Mutating a minibinder against inositol 2-dehydrogenase 2

The target is inositol 2-dehydrogenase 2 from Saccharopolyspora erythraea.

Target sequence: MTMNIGVIGCGLMGADHIRTLTTAVSGARVAAVNDADEGRAAGAAAEAEGARVHSDPFGLIDDAEVDAVVVASADETHEEFALACVRAGKPVLCEKPLATTSEACLRVVEAEMRGGRPLVQVGFMRRFDPSYLEMKRVLDSGRIGRALMLHSVHRNAGYPPALPDSALITGTGVHDIDIARWLLGQEIVTATAHTPRRSGLARPDFQDTRFLVLETENGVLVDVEIFVNAGYGYDVRGELVGELGSISLHPPATLTTRYEGLEGRPVARDFRPRFQDAYRNELQAWVTAGASGEVRGATAWDGYASAAVAEACLHSVATGSTAPVEIAPQPALYAPLAA

Starting minibinder: MSYILNHIGNQLYYHLYYYGGYDDYTEEQVEYFRELLKEHGLDMTVEEFEEELEEILEEIRENMPYKDSEKFKEFLEEIKEDLIDVYKKYKEEQ

The two are predicted to dock like this:
Amino acid sequence: MTMNIGVIGCGLMGADHIRTLTTAVSGARVAAVNDADEGRAAGAAAEAEGARVHSDPFGLIDDAEVDAVVVASADETHEEFALACVRAGKPVLCEKPLATTSEACLRVVEAEMRGGRPLVQVGFMRRFDPSYLEMKRVLDSGRIGRALMLHSVHRNAGYPPALPDSALITGTGVHDIDIARWLLGQEIVTATAHTPRRSGLARPDFQDTRFLVLETENGVLVDVEIFVNAGYGYDVRGELVGELGSISLHPPATLTTRYEGLEGRPVARDFRPRFQDAYRNELQAWVTAGASGEVRGATAWDGYASAAVAEACLHSVATGSTAPVEIAPQPALYAPLAA
Amino acid sequence: MSYILNHIGNQLYYHLYYYGGYDDYTEEQVEYFRELLKEHGLDMTVEEFEEELEEILEEIRENMPYKDSEKFKEFLEEIKEDLIDVYKKYKEEQ
């Protein structure tokens, strides 16, 4: 009945997942944790009400007491751990990105093809956000007609100084890429990147802005505004424009404050308050799907496809021209049910 | 709060967020603060700066799963000392 989960990587995201799985998800418990830092691992184990500490992440994956794995470690480790979970026949929720290159993502896809079933869910949590779910429901109902264009705004209050500015696309914009593919039910076939002037707060040799224009196979345009020094807070918004209407996405607000002729709502410093429900729903769906042998979120294919789009965006940054998205044919394993 | 100090706080917060840890302090972050002071200026007394910096660091600490770790508290204290030293030198040169 209860799924025993191992968590690899106990930094901010891993610790949040442990808390959510322990306190807010039914049918699961965190049985094992791993982190290269012994202090983080010990703290995580205590948070999980005494989970075992594994010093070796592969020992955690192979532990007979672990039914499924969450990978929230450094990006560079994702491919190797996802492959190990696939080889062990264990469901894995792997934080985005699935791997650091589309080629590496494709190796995970190929491993699932050889095993004959999807086991990997990629941590694109926006697919589980109530606001994005409502947007998709309205679009799918036909109430606003067919989609014509999608506007996306993604602004972070800051960005780690050590990361290269390519991470604006591969780490930040990749969420906007995935949600666009999911909302529209279409692959992205070209990408054009524009570079707005950088802010005065940008560190030397760092571009803190990008503006992406993506085109889908059916000619829908998606624009993605990215700014990572938005000092007022974390701000993800957007608008889906259909033939018969539109849907504007706004961050949910629990309070509106009015005083001295002003009206305002708090703006959080990071993604956690904005997407707390999305992460809880993602983890619950992942645990529930494990019981049915399915993946009900972003698959390894989605991880691959989003990486391929991000690479086209980076190519466009380098050339100043529109770039095609280089993507392998979709395997039947990931295809929707045929009529 | 000063927008420069708010910006530095956000940079530190996002460093911790992406790396999931507090293992190390980066000299680049301290040097970046020094550069921001030169470019934009900041008109606070050292006492005012220390007080606001303490508030920012406490907010960051309270929002981390390892908020009670002795190692993490030592990390935050080290960053605090470094940024205060930079600001003191900046004010002396004004």
């Amino acid at each position: 009945m209860t799924m025993n989960i191992g968590v690899i990587g106990c930094g901010l995201m891993g610790a949040d997942h442990i808390r959510t799985l322990t306190t807010a998800v039914s049918g699961a418990r965190v049985a094992a944790v791993n982190d290269a830092d012994e202090g983080r691992a010990a703290g995580a184990a205590a948070e999980a009400e005494g989970a075992r500490v594994h010093s070796d992440p592969f020992g955690l994956i192979d532990d007979a007491e672990v039914d499924a794995v969450v990978v929230a470690s450094a990006d560079e480790t994702h491919e190797e751990f996802a492959l190990a979970c696939v080889r062990a026949g264990k469901p894995v929720l792997c934080e985005k990105p699935l791997a650091t290159t589309s080629e590496a993502c494709l190796r995970v896809v190929e491993a699932e093809m050889r095993g004959g079933r999807p086991l990997v869910q990629v941590g694109f949590m926006r697919r589980f956000d109530p606001s994005y779910l409502e947007m998709k429901r309205v679009l799918d109902s036909g109430r606003i007609g067919r989609a014509l264009m999608l506007h996306s705004v993604h602004r972070n209050a800051g960005y780690p100084p050590a990361l290269p500015d390519s991470a604006l696309i591969t780490g930040t914009g990749v969420h906007d890429i995935d949600i666009a593919r999911w909302l529209l039910g279409q692959e992205i076939v070209t990408a054009t990147a524009h570079t707005p002037r950088r802010s005065g707060l940008a560190r030397p040799d760092f571009q803190d802005t990008r503006f992406l224009v993506l085109e889908t196979e059916n000619g829908v345009l998606v624009d993605v505004e990215i700014f990572v020094n938005a000092g007022y807070g974390y701000d993800v918004r957007g608008e889906l424009v259909g033939e018969l209407g539109s849907i504007s996405l706004h961050p949910p607000a629990t309070l509106t404050t009015r005083y001295e002729g002003l009206e305002g709502r708090p703006v959080a410093r990071d993604f956690r308050p904005r997407f707390q429900d999305a992460y809880r729903n993602e983890l619950q769906a992942w645990v529930t799907a494990g019981a049915s042998g399915e993946v009900r979120g972003a698959t390894a294919w989605d991880g691959y496809a989003s990486a391929a789009v991000a690479e086209a965006c980076l190519h466009s940054v380098a050339t100043g021209s529109t770039a095609p998205v280089e993507i392998a044919p979709q395997p039947a394993l990931y295809a929707p049910l045929a009529a | 709060m000063s927008y420069i100090l708010n910006h530095i706080g956000n940079q530190l917060y996002y460093h911790l967020y992406y790396y999931g840890g507090y293992d190390d302090y980066t000299e680049e972050q301290v040097e970046y603060f020094r550069e921001l002071l030169k470019e934009h200026g900041l008109d606070m007394t050292v006492e005012e700066f220390e007080e606001e910096l303490e508030e920012i660091l406490e907010e960051i600490r309270e929002n981390m799963p390892y908020k009670d770790s002795e190692k993490f508290k030592e990390f935050l204290e080290e960053i605090k000392e470094d940024l205060i030293d930079v600001y003191k030198k900046y004010k002396e040169e004004q």

All structures and binding outcomes here are computed predictions, not assay results.

Step 1 makes Y32H/N63E, and predicted binding is improved over the starting design. On binder helix 2, His32 keeps the tyrosine's hydrogen bond to the backbone of target Leu201 and its contact with Arg203, while binder Leu36 newly meets Leu201. On helix 3, Glu63 loses a backbone hydrogen bond to target Arg272 and only grazes it and Arg269. An acid may suit these arginines, but the contacts do not clearly explain the gain. This design becomes the running best.

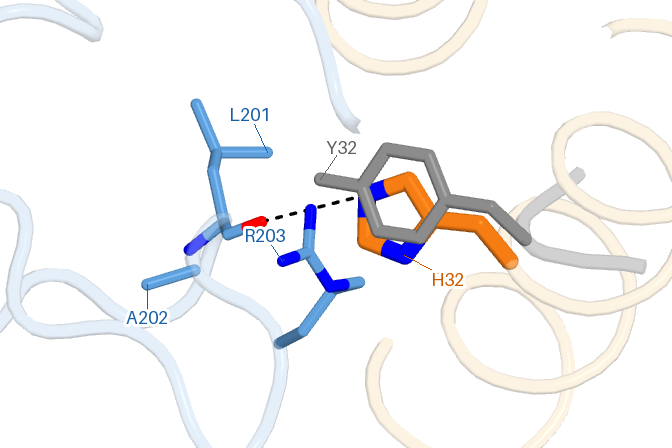
Y32H beside target Leu201, Ala202 and Arg203, with the old side chain gray, the new one orange and target residues blue. These views use one predicted model apiece and draw its polar contacts as dashes; the discussion ignores those that don't recur across predictions.

Step 2 tries Y13N/Y18E on binder helix 1, and predicted binding is essentially unchanged. Asn13 preserves the tyrosine's hydrogen bonds to target Asp270 and Arg272. Glu18 still lies against target Pro160 and Leu163, although it brings a like charge near Asp75. The surviving contacts may explain the tolerance, and the running best stays.

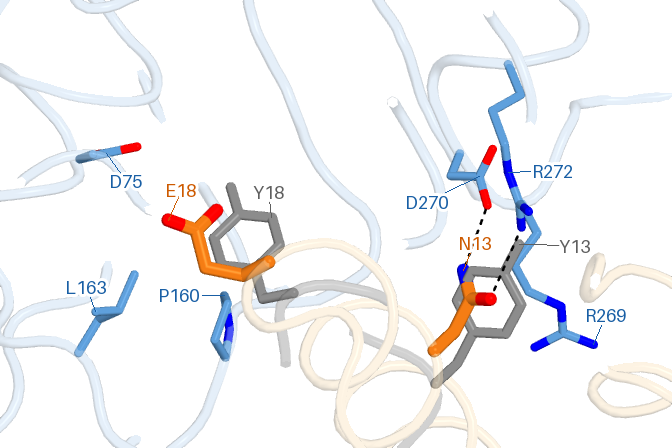
Y13N/Y18E with target Asp75, Pro160, Leu163, Arg269, Asp270 and Arg272.

With N10I/Y14Q/H32Y in step 3, predicted affinity falls sharply. The isoleucine at binder position 10 cannot make the asparagine's hydrogen bonds to target Arg269 and the Ala157 backbone. Binder Tyr14 lay along target Asn156 through Pro160, whereas glutamine reaches only Gly158 and Pro160. The restored Tyr32 makes the same contacts as histidine, so the helix 1 losses are the likelier cause. All three are discarded.

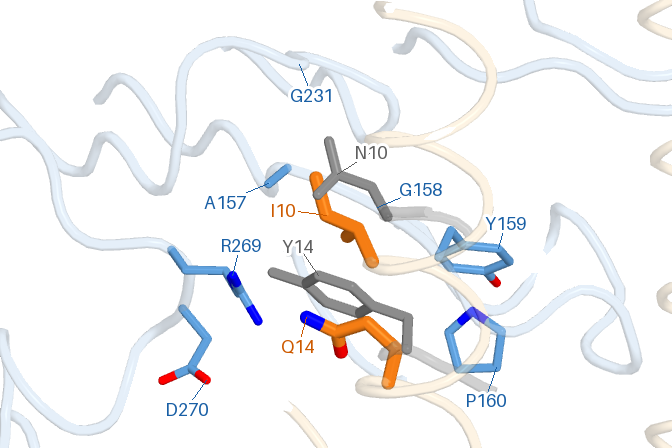
Y14Q and N10I near target Ala157 through Pro160 and Arg269.

Step 4, H7I/H32I, is expected to give a much weaker binder and is dropped. Both binder histidines hydrogen-bond to the backbone of target Leu201, which an isoleucine side chain cannot do. Ile7 still touches Leu201, while Ile32 instead meets target Pro161. Hydrophobic contact alone seems a poor replacement for these polar anchors.

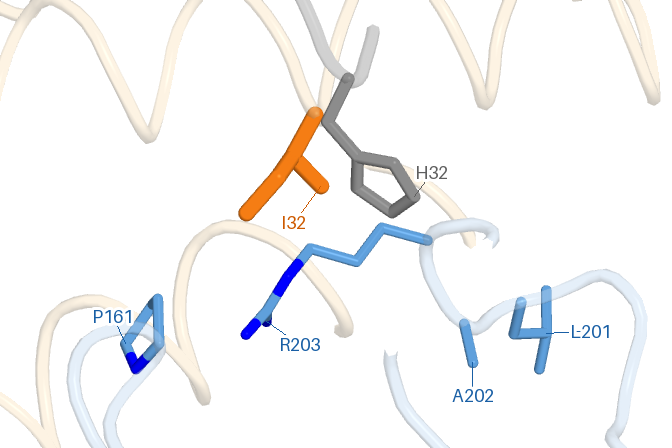
H32I with target Pro161, Leu201, Ala202 and Arg203.

Step 5 introduces Y14L/Y17F, which is inferior by the score and is not kept. Binder Phe17 adds target Met13 and Arg272 to the tyrosine's contacts with Leu12 and Phe271. Binder Leu14, however, no longer reaches target Asn156 or Ala157, and binder Pro65 loses Leu12. As in step 3, a flat ring may cover the target loop better than a smaller side chain.

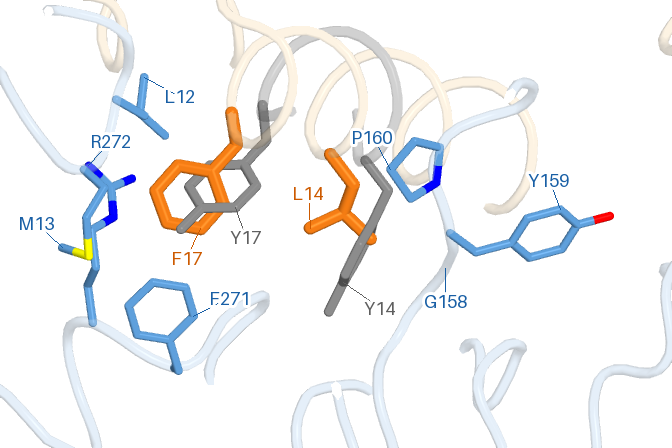
Y14L/Y17F among target Leu12, Met13, Gly158 through Pro160, Phe271 and Arg272.

In step 6, Y3R/N10D/Y19F is predicted to bind more weakly. Binder Arg3 keeps the contact with target Leu201, and Phe19 extends from target Ala162 to Pro160 and Leu163. Binder Asp10 forms a salt bridge with target Arg269 but loses the Ala157 backbone bond, and binder Asn6 loses its bond to Gly231. Aspartate lacks asparagine's hydrogen bond donor, which may matter more than the new charge pair. The running best is retained.

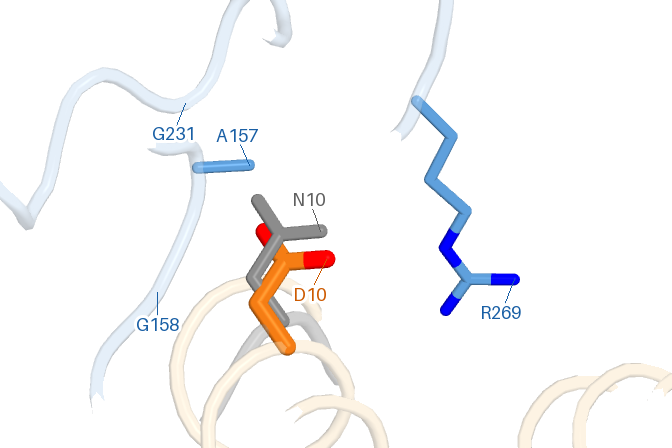
N10D with target Ala157, Gly158, Gly231 and Arg269.

Step 7 makes H32E/L36M, and predicted binding is reduced. Binder Glu32 gives up target Leu201 and Arg203 and merely brushes Pro161, while Met36 has less contact with Leu201 than leucine did. Binder His7 also loses its bond to that residue's backbone. The hold on this target loop appears to loosen, and neither mutation is kept.

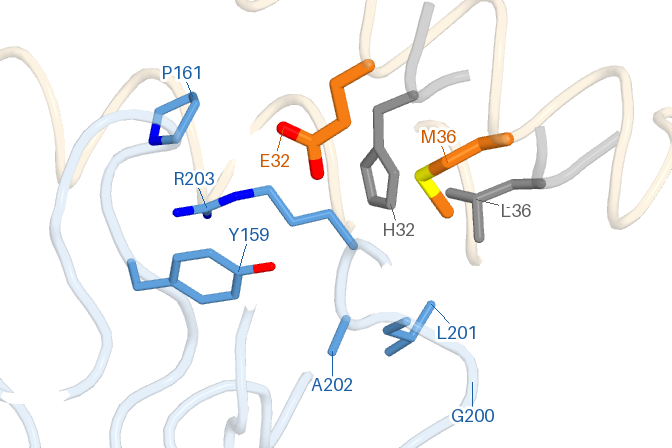
H32E/L36M near target Pro161 and Gly200 through Arg203.

After Y14F/E28Q in step 8, predicted affinity is about level. Binder Phe14 covers target Ala157 through Pro160 and trades Asn156 for Asp270, suggesting that the ring matters more than the hydroxyl. Binder Gln28 loses only faint contacts with target Pro161 and Ala162. The running best stands.

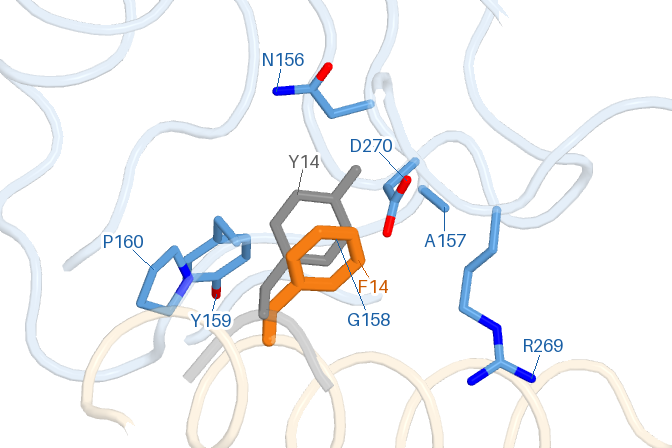
Y14F with target Asn156 through Pro160, Arg269 and Asp270.

Step 9 brings Q11N/Y13F, and predicted affinity rises. Binder Gln11 only skimmed target Tyr159 through Pro161, whereas the shorter asparagine settles against Pro161. Binder Phe13 forgoes hydrogen bonds to target Asp270 and Arg272 but lies against both and reaches nonpolar Leu12. Elsewhere, binder Gly20 and Tyr66 gain contacts with target Arg40. A closer fit plausibly outweighs the lost bonds, and both mutations are carried forward.

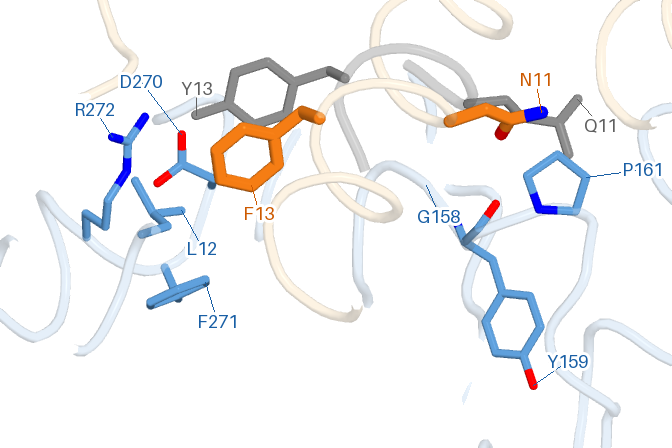
Y13F and Q11N near target Leu12, Tyr159, Pro161, Asp270 and Arg272.

Step 10 tests Q29F/H40N on binder helix 2, leaving predicted binding about unchanged. Phe29 rests on target Pro161 as glutamine did, and binder His32 now joins it. Asn40 loses the histidine's hydrogen bond to the backbone of target Gly200 and hardly reaches that residue. A gain and a loss may cancel here, and the pair is not adopted.

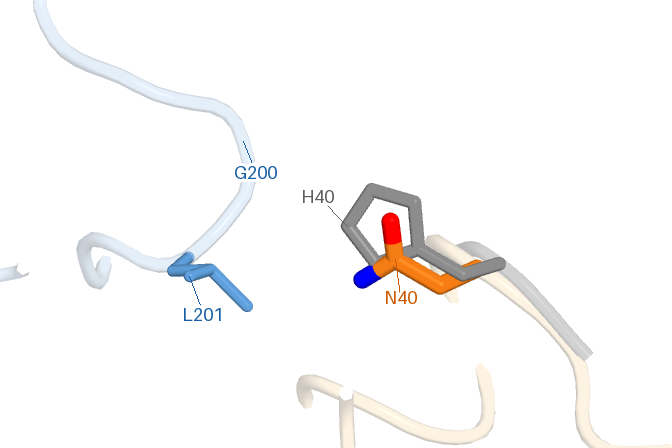
H40N beside target Gly200 and Leu201.

In step 11, T26I/H40N is expected to be a weaker binder. Binder position 26 has no lasting target contact with either side chain, while Asn40 again loses the bond to target Gly200. Binder Glu35 and Pro65 also leave target Pro204 and Leu12, respectively. The missing bond is a plausible cause, though an indirect effect of Ile26 is possible. Both mutations are set aside.

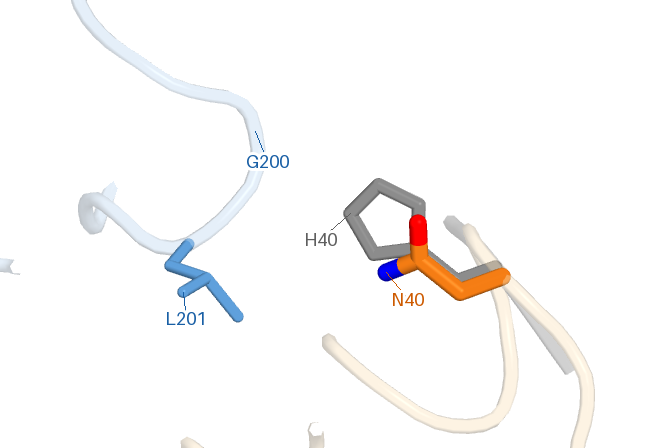
H40N with target Gly200 and Leu201.

Step 12 combines S2D/Y18E/F33L, and the result is far inferior by the score. The complex cannot be modelled reliably, so contacts offer no explanation. Binder Ser2 and Phe33 had no persistent target contacts, whereas Tyr18 lay against target Pro160 and Leu163. Since Y18E was tolerated in step 2, it cannot simply be blamed, and Phe33 may instead support the binder's own fold. None is kept.

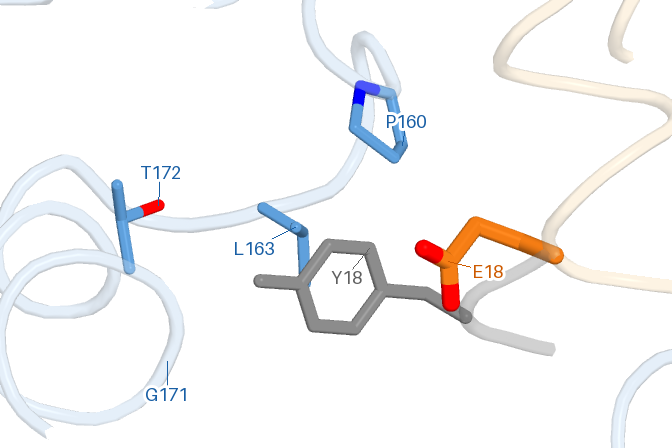
Y18E near target Pro160, Leu163, Gly171 and Thr172.

For N6Q/H40N in step 13, predicted affinity falls. The longer glutamine at binder position 6 loses the hydrogen bond to the backbone of target Gly231, and binder Asn40 once more loses the one to Gly200. Such bonds depend on precise reach, which these polar replacements seem to miss. The running best remains.

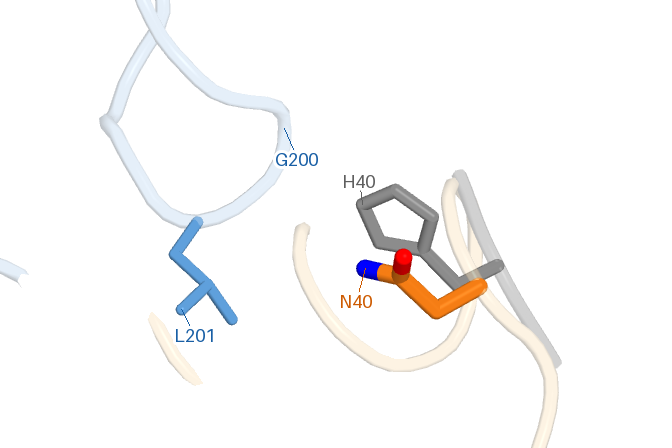
H40N next to target Gly200 and Leu201.

Step 14 applies G20L/Q29F/E63D, which is predicted to bind more tightly. In a binder loop, Leu20 keeps the backbone hydrogen bond to target Arg40 and adds side-chain contact with Ser73 and Ala74. Binder Phe29 and His32 both meet target Pro161, and binder Tyr18 gains a hydrogen bond to Thr172. In the running best, binder Glu63 forms salt bridges with target Arg269 and Arg272; aspartate keeps only the latter and remains near the like-charged Asp270. The added nonpolar contact is a plausible source of the gain, though no mutation is isolated. All three enter the running best.

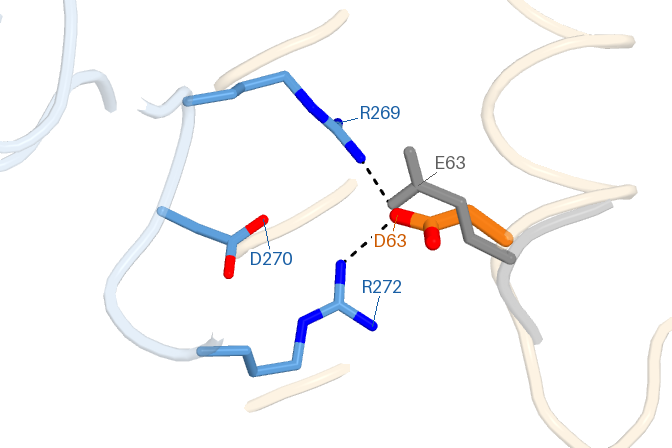
E63D with target Arg269, Asp270 and Arg272.

Step 15, Y3F/E35G, leaves predicted affinity much the same. Binder Phe3 touches target Leu201 as tyrosine did, so the hydroxyl appears dispensable, and Gly35 gives up only marginal contacts with target Arg203 and Pro204. A few helix 1 contacts also lapse, including the bond from binder Tyr18 to target Thr172. The pair is not carried forward.

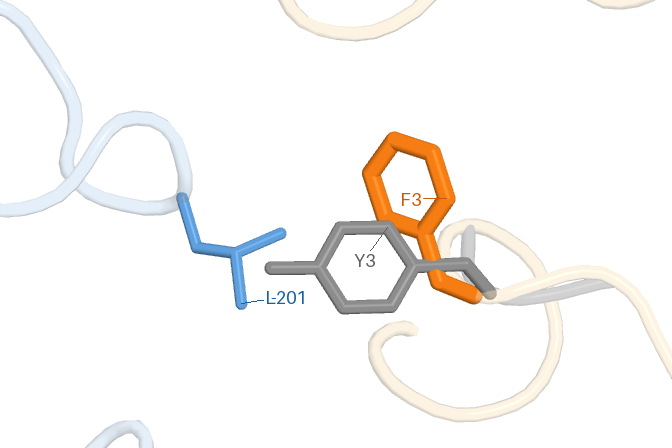
Y3F beside target Leu201.

With H7N/E35V in step 16, predicted binding is roughly unchanged. Binder Asn7 stays against target Leu201 and hydrogen-bonds to Asn229, a polar role unavailable to the isoleucine of step 4. Binder Val35, like glutamate, only grazes target Pro204. The running best is not replaced.

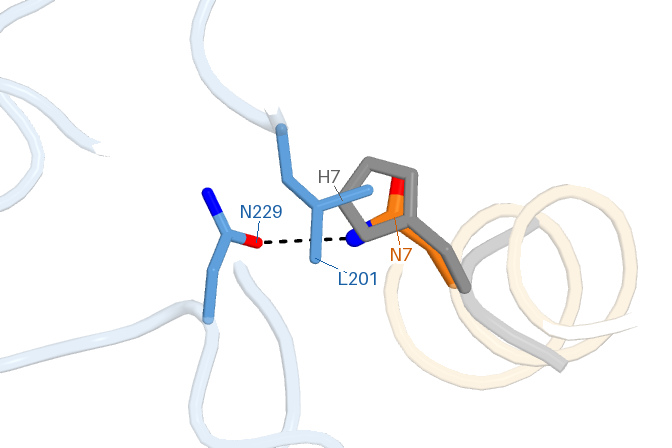
H7N with target Leu201 and Asn229.

The best design overall comes from step 14. It differs from the start by Q11N/Y13F/G20L/Q29F/Y32H/N63D, has a confidently modelled interface and is predicted to bind far more tightly.

Final minibinder: MSYILNHIGNNLFYHLYYYLGYDDYTEEFVEHFRELLKEHGLDMTVEEFEEELEEILEEIREDMPYKDSEKFKEFLEEIKEDLIDVYKKYKEEQ

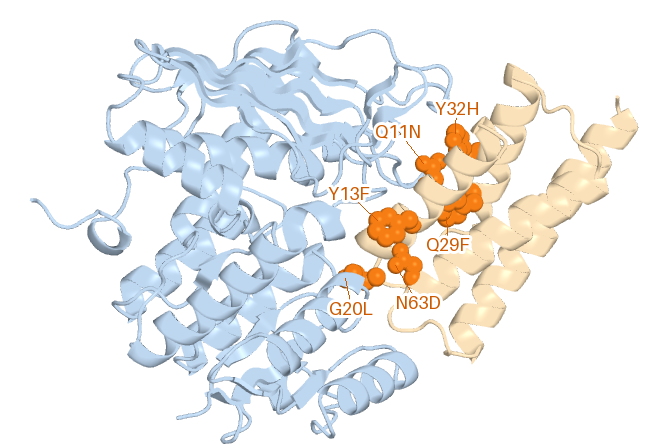
The final complex, with the target pale blue, the binder pale orange and side chains that differ from the start shown as orange spheres.

The predictions favor a binder whose first helix carries much of the interface, although combined mutations make each positional preference an inference. They favor an aromatic ring at binder position 14 along target Asn156 through Pro160, and rings at 13 and 17 near target Leu12 and Phe271. Binder Asn6, Asn10 and Asn11 supply short polar side chains for the target backbone at Gly231, Ala157 and Tyr159. Around target Gly200 through Arg203, the preferred binder residues are histidine or asparagine at 7, histidine at 32 and 40, and leucine at 36. Binder Leu20 and Phe29 add nonpolar contact at target Ala74 and Pro161, and an acid at binder 63 pairs with target Arg272. Binder positions 28 and 35 appear permissive. The predictions disfavor trading hydrogen bonds to the target backbone for hydrophobic bulk or charge, and replacing the ring at 14 with a smaller side chain.